# Design review: a nanobody against a Limnohabitans sigma subunit

This site on the RNA polymerase sigma subunit from Limnohabitans asks a binder to cover a largely nonpolar surface while satisfying the polar groups scattered through it. Proline-rich loops lie beside helices where leucine, valine and methionine mix with aspartate, glutamine and arginine, and burying such polar side chains without a partner usually carries a cost.

Target sequence: MDEVWTIDVVAERFTEAARTARRLPRVTVQGYVSTWPVVAQSELEAYPDREKLYRLPPPSPKDVDLMLEVMQWVQVLELDERHLVWMRAKRYDWREIGKRFGCDRTTAWRRWKRDMQVVTDKLNAKAKPSANRL

Starting nanobody: EVQLVESGGGLVQPGGSLTLSCAASGFTFGNSMRAWYRQAPGKKRELVAFIVGASFANYMDSVKGRFTISRDNAKNSVYLQMNSLRAEDTAVYYCAALLGLFAPVSWGQGTLVTVSS

A model of the two together, with the target as the first chain:
């Protein structure tokens, strides 16, 4: 049986994609409806290797390809939900996400879980034999 | 609608050079990511090089030092200069653009590069 996507694996891929995005120029990322630059500074202060993160070489084409794949996945979600899942991918806690989206932390988590389930279900529907790998 | 059109592919001898071009129409991509992918027969498509903004670029290891990605925003175009070509560089090359604001990746039709003696 080929690998089946799970919420945990999908969420990890979102986190990896956010990490890659922080290694790209802010100006281009800020030109989109993205919170990468602001969120990344807060996360870098909490991250154990923040000095290395600032000084890492540019992401490899493989890193970027994986990030772009996740950016295609997120298209299944409505715009507000895309912002929510990216905020979580940048490791904001549920209370801060709730503040941003006008809900309590339990509601923020429930929205995120539902969003991850939608993405995961879409991926598992495509994982059956199909030509859609490229 | 955004359209990407590749050109510049062809047959070239090992050690030779080619310049691929990708012209975009429909939108201005000055702050977007532009990329070149390639797909050899029977292999998965792989990202060869990307550029973000004016000059932030990186390359897959096997082409570093031989390939150079650049962009000309006035012409809404991106280029791949390929030098010291090898047989393993034979592939269909596709340009790609991330159109911004959570938009899907746009793809060109591809241009064939064949490196053969």
């Amino acid at each position: 049986m080929d690998e089946v996507w799970t919420i945990d694996v999908v969420a990890e891929r979102f986190t990896e994609a956010a990490r890659t995005a922080r290694r790209l120029p802010r100006v281009t990322v800020q030109g989109y409806v993205s919170t990468w630059p602001v969120v990344a500074q807060s996360e870098l202060e909490a991250y154990p290797d923040r000095e290395k993160l600032y000084r890492l070489p540019p992401p490899s084409p493989k890193d970027v390809d994986l990030m772009l794949e996740v950016m295609q996945w997120v298209q299944v979600l409505e715009l507000d939900e895309r912002h929510l899942v990216w905020m979580r991918a940048k490791r904001y806690d549920w209370r801060e996400i709730g503040k941003r989206f006008g809900c309590d932390r339990t509601t923020a988590w429930r929205r995120w879980k539902r969003d991850m389930q939608v993405v995961t279900d879409k991926l598992n529907a495509k994982a059956k034999p199909s030509a859609n790998r490229l | 609608e955004v359209q990407l059109v590749e050109s510049g592919g062809g047959l070239v001898q090992p050690g030779g050079s080619l310049t691929l071009s990708c012209a975009a129409s429909g939108f201005t991509f000055g702050n977007s990511m532009r990329a070149w992918y390639r797909q050899a027969p029977g292999k998965k498509r792989e990202l060869v090089a990307f550029i973000v903004g004016a000059s932030f670029a990186n390359y897959m290891d096997s082409v570093k030092g031989r390939f150079t990605i650049s962009r000309d925003n006035a012409k809404n175009s991106v280029y791949l200069q390929m030098n010291s070509l090898r047989a393993e560089d034979t592939a269909v090359y596709y340009c790609a653009a991330l159109l911004g604001l959570f938009a899907p990746v746009s793809w060109g039709q591809g241009t064939l590069v064949t490196v053969s003696s």

All structures and changes in binding described here come from computation, and none from laboratory measurement. Numbering is sequential along each chain and follows no antibody scheme.

In the starting model, the binder's CDR2 residues Phe50, Val52, Phe56 and Asn58 cover a patch around target Leu24, Pro25, Pro58, Pro59 and Pro61. Framework Tyr37 hydrogen-bonds to target Asp65, and CDR3 Phe102 reaches target Arg82, His83 and Trp86. Each candidate is compared with the baseline, the best design so far, and its substitutions carry forward only if it comes out ahead.

## Phe56Trp

Phe56Trp, in CDR2, comes out behind in the prediction. The indole meets the same target residues as the phenyl ring: Leu24, Pro25, Pro58 and Pro59. Elsewhere, binder Ala103 gains a backbone hydrogen bond to target Gln72, and binder Asn31 loses target Thr28. These contacts do not clearly explain the decline.

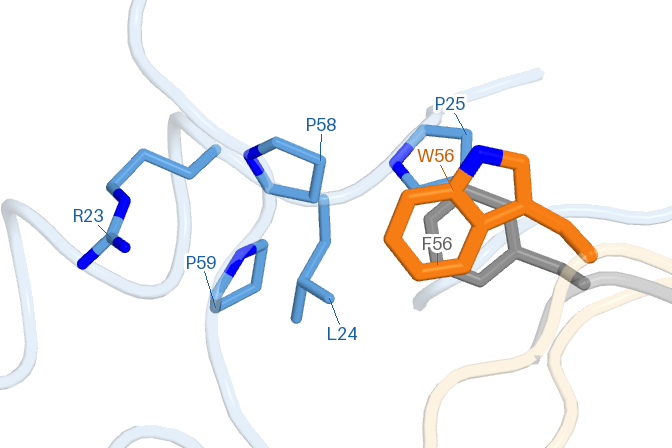
Phe56Trp, with the old side chain in gray, the new one in orange, and target Arg23, Leu24, Pro25, Pro58 and Pro59 in blue. The close-ups each come from a single predicted structure, whose polar contacts are dashed; a bond that most other predictions lack is treated as absent in the text.

## Phe50Glu/Gly100Phe

With Phe50Glu/Gly100Phe, predicted affinity decreases sharply. Binder Phe50 normally rests against target Leu24, Pro59, Pro61 and Val64, while Gly100 in CDR3 has no consistent partner. The candidate cannot be placed reliably on the target. A carboxylate plausibly suits that nonpolar patch poorly, but the two effects cannot be separated.

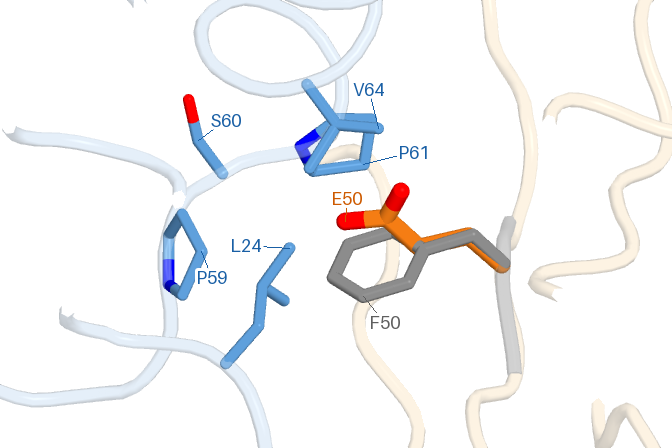
Phe50Glu superimposed on the baseline pose, with target Leu24, Pro59, Pro61 and Val64.

## Ala103Asp/Pro104Thr

The CDR3 pair Ala103Asp/Pro104Thr lowers predicted affinity. Both original residues graze target Gln72, and the alanine also brushes Gln75. Afterwards the aspartate skims target Tyr32 and the threonine lies against Gln75. Nonpolar contact elsewhere suffers, including that of binder Leu98 with target Leu68, which may outweigh the local gain.

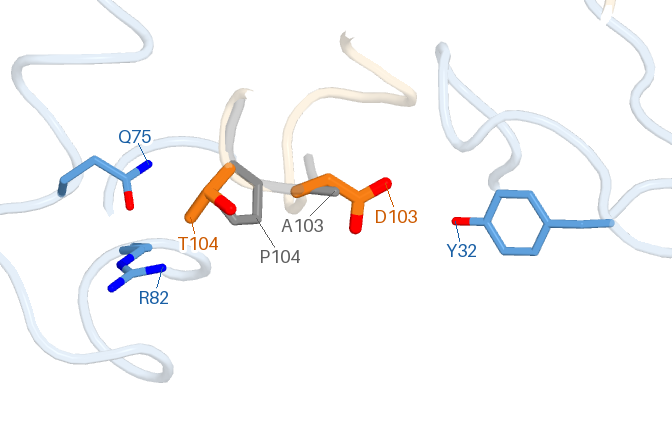
Ala103Asp/Pro104Thr with the old binder superimposed on the new pose, near target Tyr32, Gln75 and Arg82.

## Asn31Gln/Gly53His

Asn31Gln/Gly53His falls behind the baseline in the prediction. In CDR1, Asn31 sits against target Thr28, whereas the longer glutamine only brushes Val27 and Thr28. In CDR2, histidine reaches target Pro25 from a previously unengaged position. That addition apparently fails to offset the looser CDR1 contact and the lost packing between binder Tyr37 and target Asp65.

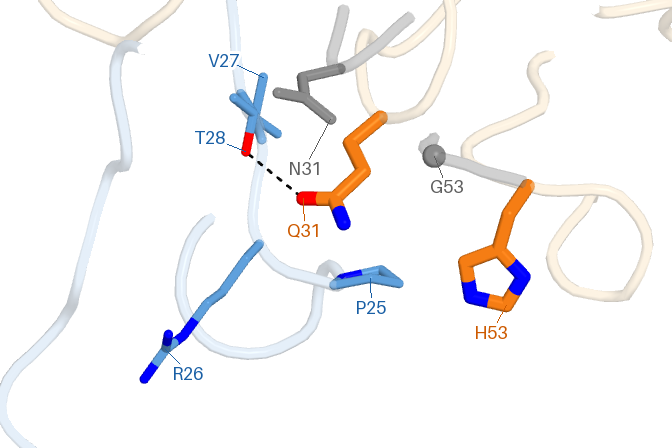
Asn31Gln/Gly53His beside target Pro25, Arg26, Val27 and Thr28.

## Met33Leu

Met33Leu, in CDR1, increases predicted affinity and enters the baseline. Methionine contacts target Val64 and Leu68; leucine retains only Val64 in this model. Binder Tyr37 now meets target Leu68 and binder Pro104 meets target Gln75, although binder Asn31 loses target Thr28. The shorter, branched side chain may let its neighbours settle closer to the helix.

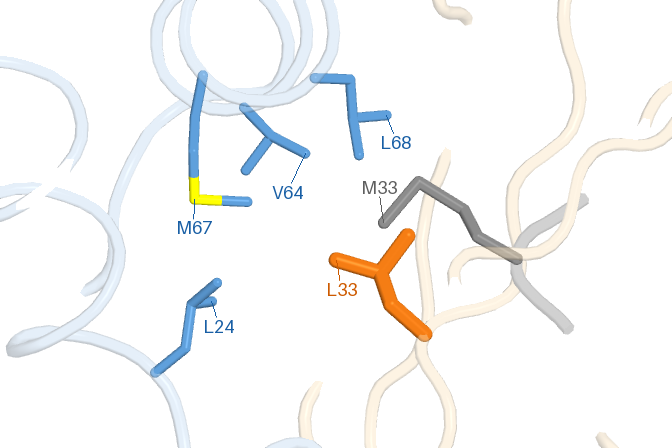
Met33Leu among target Leu24, Val64, Met67 and Leu68.

## Phe50Leu/Val105Tyr

The prediction puts Phe50Leu/Val105Tyr far behind. In the baseline, binder Phe50 covers target Leu24, Pro61 and Val64, and CDR3 Val105 lies against target Leu68 and Gln72. No dependable arrangement emerges for the candidate. Leucine might underfill the ring's space, or tyrosine might crowd the helix, but neither is tested alone.

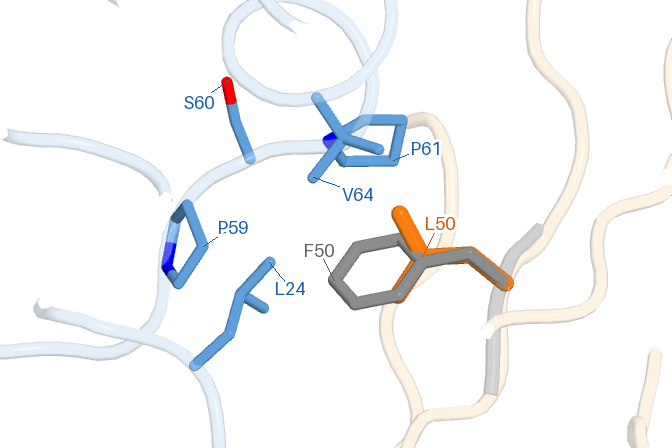
Phe50Leu overlaid on the baseline pose, with target Leu24, Pro59, Pro61 and Val64.

## Ser32Ala/Leu101Ile

Ser32Ala/Leu101Ile comes out ahead in the prediction, and both substitutions join Met33Leu in the baseline. CDR1 position 32 remains peripheral, brushing target Val27 and Val29 instead of Val27 and Thr28. In CDR3, isoleucine keeps leucine's contact with target Met71 and adds packing and a backbone hydrogen bond with Trp86.

Binder Phe27 and Leu99 also gain target Tyr32, and binder Asn31 gains target Val27. Isoleucine's branching may fit this nonpolar surface better, though the improvement belongs to the pair.

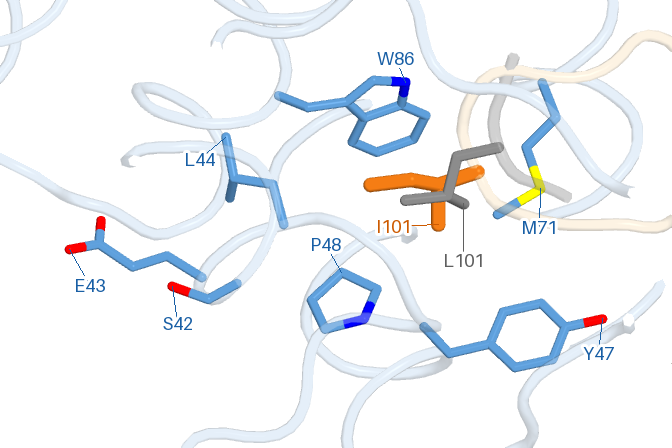
Leu101Ile with surrounding target residues, including Leu44, Tyr47, Met71 and Trp86.

## Val52Leu/Pro104Leu

For Val52Leu/Pro104Leu, predicted affinity decreases. Binder position 52 extends its reach from target Leu24 and Pro25 to include Val27 and Trp36, while position 104 trades target Gln75 for Leu68. Meanwhile binder Asn31, Tyr37 and Leu47 lose target Val27, Leu68 and Val64, respectively. The new leucines seem partly to displace existing contacts, so longer reach need not mean better fit.

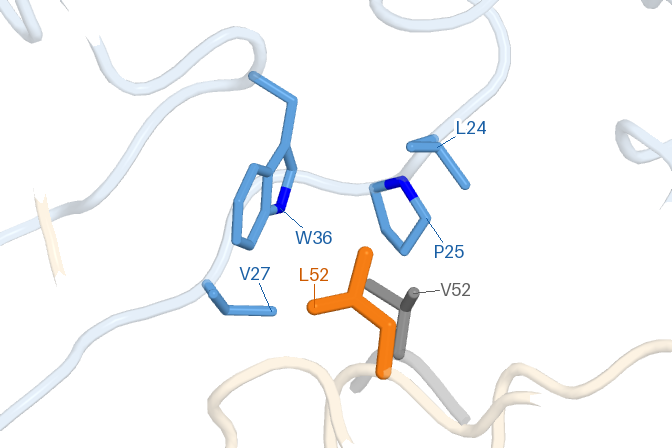
Val52Leu beside target Leu24, Pro25, Val27 and Trp36.

## Leu33Ser/Gly100Phe

Leu33Ser/Gly100Phe brings a large drop in predicted affinity. In the current baseline, binder Leu33 touches target Leu68 and Gly100 has no stable contact. The candidate's placement is too uncertain to assign new partners. Serine removes nonpolar bulk and phenylalanine restricts a flexible loop position, so either could contribute.

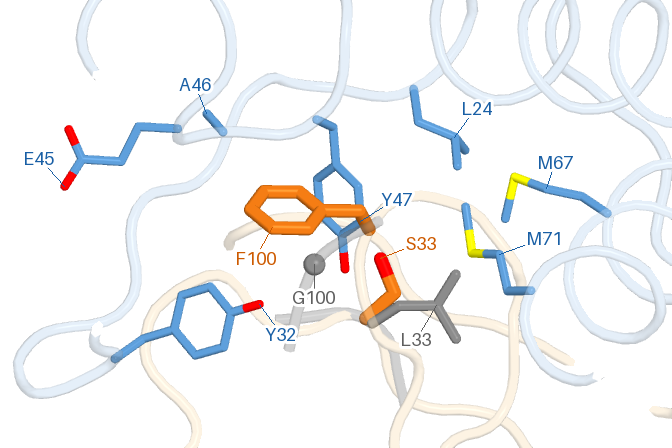
Leu33Ser/Gly100Phe overlaid on the baseline pose, with target residues including Leu24, Tyr32, Tyr47, Met67 and Met71.

## Asn58Phe

Asn58Phe, in CDR2, lands far behind in the prediction. Asparagine hydrogen-bonds to the backbone of target Pro59 and rests against Pro61. Phenylalanine cannot make that bond and contacts target Leu24 instead. Binder Tyr37, Leu47 and Phe50 also lose packing against target Asp65, Val64 and Pro61, respectively. This suggests that the small amide helps align the neighbouring surface.

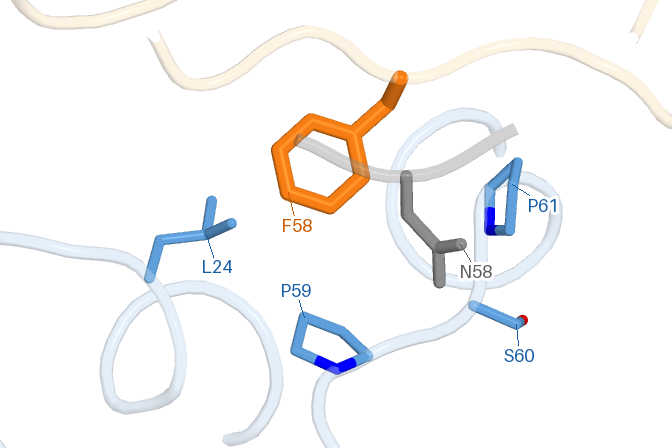
Asn58Phe near target Leu24, Pro59, Ser60 and Pro61.

## Phe56Ile

Phe56Ile decreases predicted affinity. The binder's phenyl ring spans target Leu24, Pro25, Pro58 and Pro59, but isoleucine holds only Pro25. Binder Asn31 and Ala103 also lose target Val27 and Tyr32. Aromatic faces stack well against prolines, yet tryptophan also trails here, so ring size and shape probably matter too.

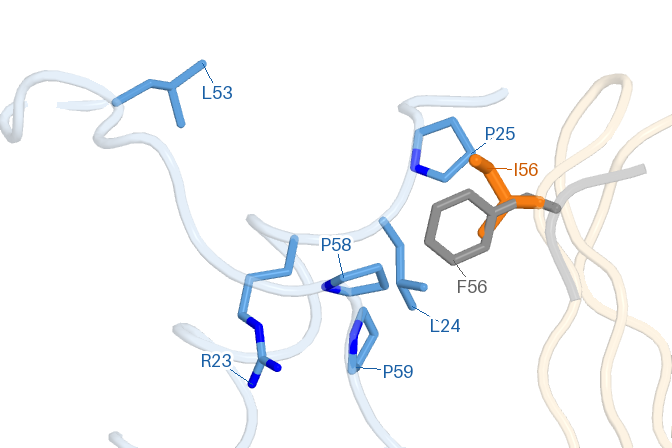
Phe56Ile with target residues including Leu24, Pro25, Pro58 and Pro59.

## Phe50Pro/Phe56Pro

With Phe50Pro/Phe56Pro, the design comes out far behind in the prediction. Binder position 50 keeps target Pro61 and Val64 but loses Leu24, and position 56 no longer holds any of its proline-rich patch. The binder shifts, and its Phe27 and Leu99 lose target Tyr32 and Val29. Both the missing aromatic surface and proline's backbone constraints are plausible causes.

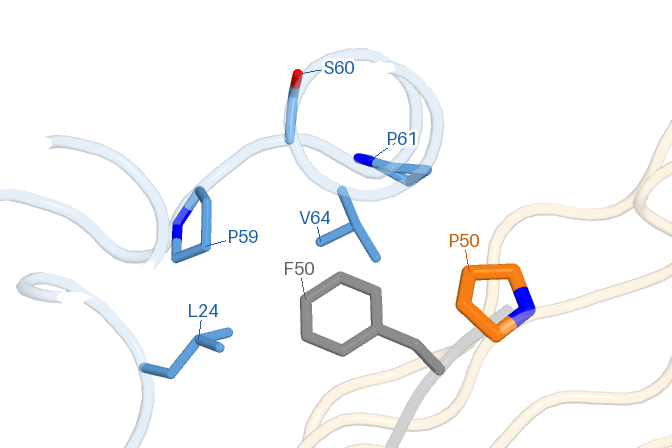
Phe50Pro beside target Leu24, Pro59, Pro61 and Val64.

## Asn58Phe/Gly100Tyr

Asn58Phe/Gly100Tyr trails the baseline in predicted affinity. The binder adopts a different pose, in which position 58 gives up target Pro61 and the Pro59 hydrogen bond for Val64 and Leu68. Binder Tyr100 reaches target Lys90, where glycine had no regular partner. The setback is smaller than with Asn58Phe alone, so tyrosine may compensate partly in this other arrangement.

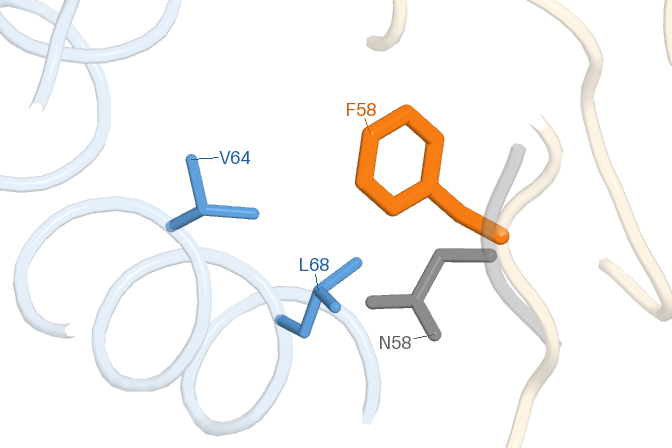
Asn58Phe with the old binder superimposed on the new pose, beside target Val64 and Leu68.

## Phe56Tyr/Asn58Phe

Phe56Tyr/Asn58Phe decreases predicted affinity steeply. Of the original ring's target partners, tyrosine retains only Pro25. Binder Phe58 touches target Pro58 and Pro61 but lacks the bond to Pro59. The pose moves, and binder Phe102 loses its backbone hydrogen bond to target Gln75. Since Asn58Phe alone is already very costly, tyrosine's share is unclear.

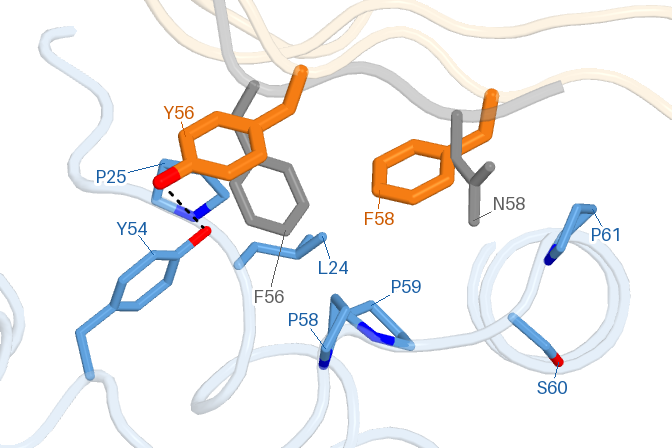
Phe56Tyr/Asn58Phe among target residues including Leu24, Pro25, Pro58, Pro59 and Pro61.

## Ala32Tyr/Val52Ile

The prediction places Ala32Tyr/Val52Ile far behind. Binder position 32 stays marginal, skimming target Ser34 and Trp36 instead of Val27 and Val29, and isoleucine preserves valine's contacts with target Leu24 and Pro25. Binder Phe27, Tyr37 and Leu99 lose target Tyr32, Leu68 and Val29, respectively. The added bulk may disturb neighbouring loops, though neither substitution is isolated.

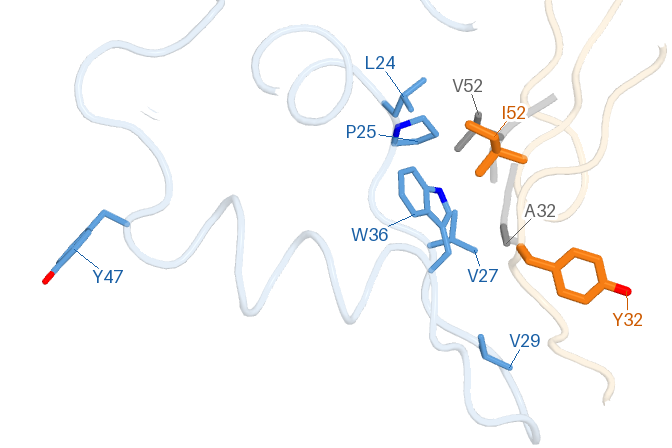
Ala32Tyr/Val52Ile with target residues including Leu24, Pro25, Val27, Val29 and Trp36.

## Phe56Arg/Pro104Arg

Under Phe56Arg/Pro104Arg, predicted affinity falls a long way. Binder Arg56 keeps only target Pro58 from the ring's patch, and Arg104 loses proline's contact with target Gln75 without finding a lasting replacement. Binder Leu99 and Ala103 also let go of target Tyr32. Long, charged side chains appear to be poor replacements for these compact rings, at least together.

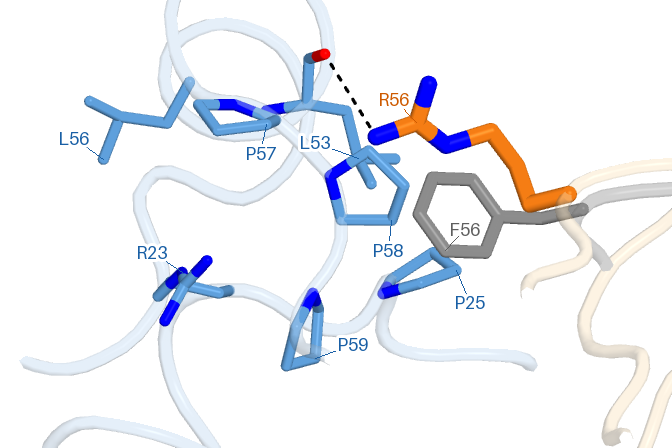
Phe56Arg near target residues including Arg23, Pro25, Pro58 and Pro59.

## Gly100Glu/Phe102Leu

Gly100Glu/Phe102Leu, in CDR3, increases predicted affinity and becomes the baseline. Unlike the unengaged glycine, glutamate lies against target Tyr32 and Ser34 and hydrogen-bonds to Ser34 and Thr35, including the latter's backbone. Hydroxyls and backbone amides are natural donors for a carboxylate.

Binder Leu102 keeps the phenylalanine's packing with target Arg82, His83 and Trp86 and its backbone bond to Gln75. It gives up target Leu44 and a backbone bond to Arg82, but adds Trp36, Met71 and Val74. Binder Ile101 gains target Ala21, while binder Ala103 loses target Tyr32. Either substitution, or both, could account for the improvement.

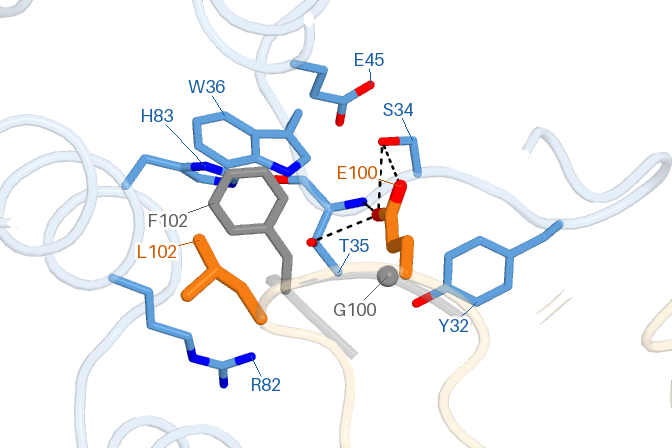
Gly100Glu/Phe102Leu with target residues including Tyr32, Ser34, Thr35, Trp36, Arg82 and His83.

## Met33Leu/Ser32Ala/Leu101Ile/Gly100Glu/Phe102Leu

The best design overall combines these substitutions. It comes out far ahead of the starting nanobody in the prediction, and its interface is modelled with confidence.

Final sequence: EVQLVESGGGLVQPGGSLTLSCAASGFTFGNALRAWYRQAPGKKRELVAFIVGASFANYMDSVKGRFTISRDNAKNSVYLQMNSLRAEDTAVYYCAALLEILAPVSWGQGTLVTVSS

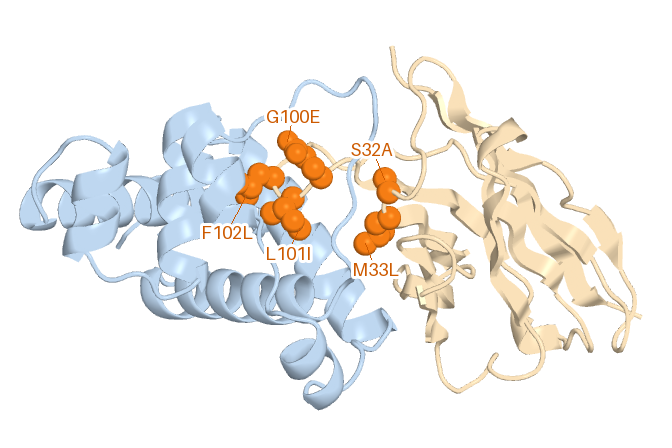
The whole final complex, with the target pale blue, the binder pale orange and the side chains that differ from the start as orange spheres.

## What this target wants from a binder

The predictions favor keeping the CDR2 surface over the target's prolines and Leu24: phenylalanine at binder positions 50 and 56, valine at 52, and asparagine at 58 to bond with the backbone of target Pro59. Single substitutions support Phe56 and Asn58, while the evidence for Phe50 and Val52 comes only from pairs.

Along the target helices, the models favor aliphatic side chains, with leucine at binder position 33 and, as parts of successful pairs, isoleucine at 101 and leucine at 102. Hydrogen bonds accompany this packing, from binder Tyr37 to target Asp65, binder Trp107 to target Gln72, and the CDR3 backbone to target Gln75. On the target loop, binder Phe27 and Leu99 cover Val29 and Tyr32, and binder Glu100 supplies an acceptor for target Ser34 and Thr35.

The predictions argue against resizing the ring at binder position 56 or trading the amide at 58 for a phenyl ring. More tentatively, because the changes come in pairs, they disfavor charge or proline at 50 and 56, serine at 33, extra bulk at 32 and 52, and replacing Pro104. They favor nonpolar side chains that fit without displacing their neighbours, and polar ones where the target offers a hydrogen-bonding partner.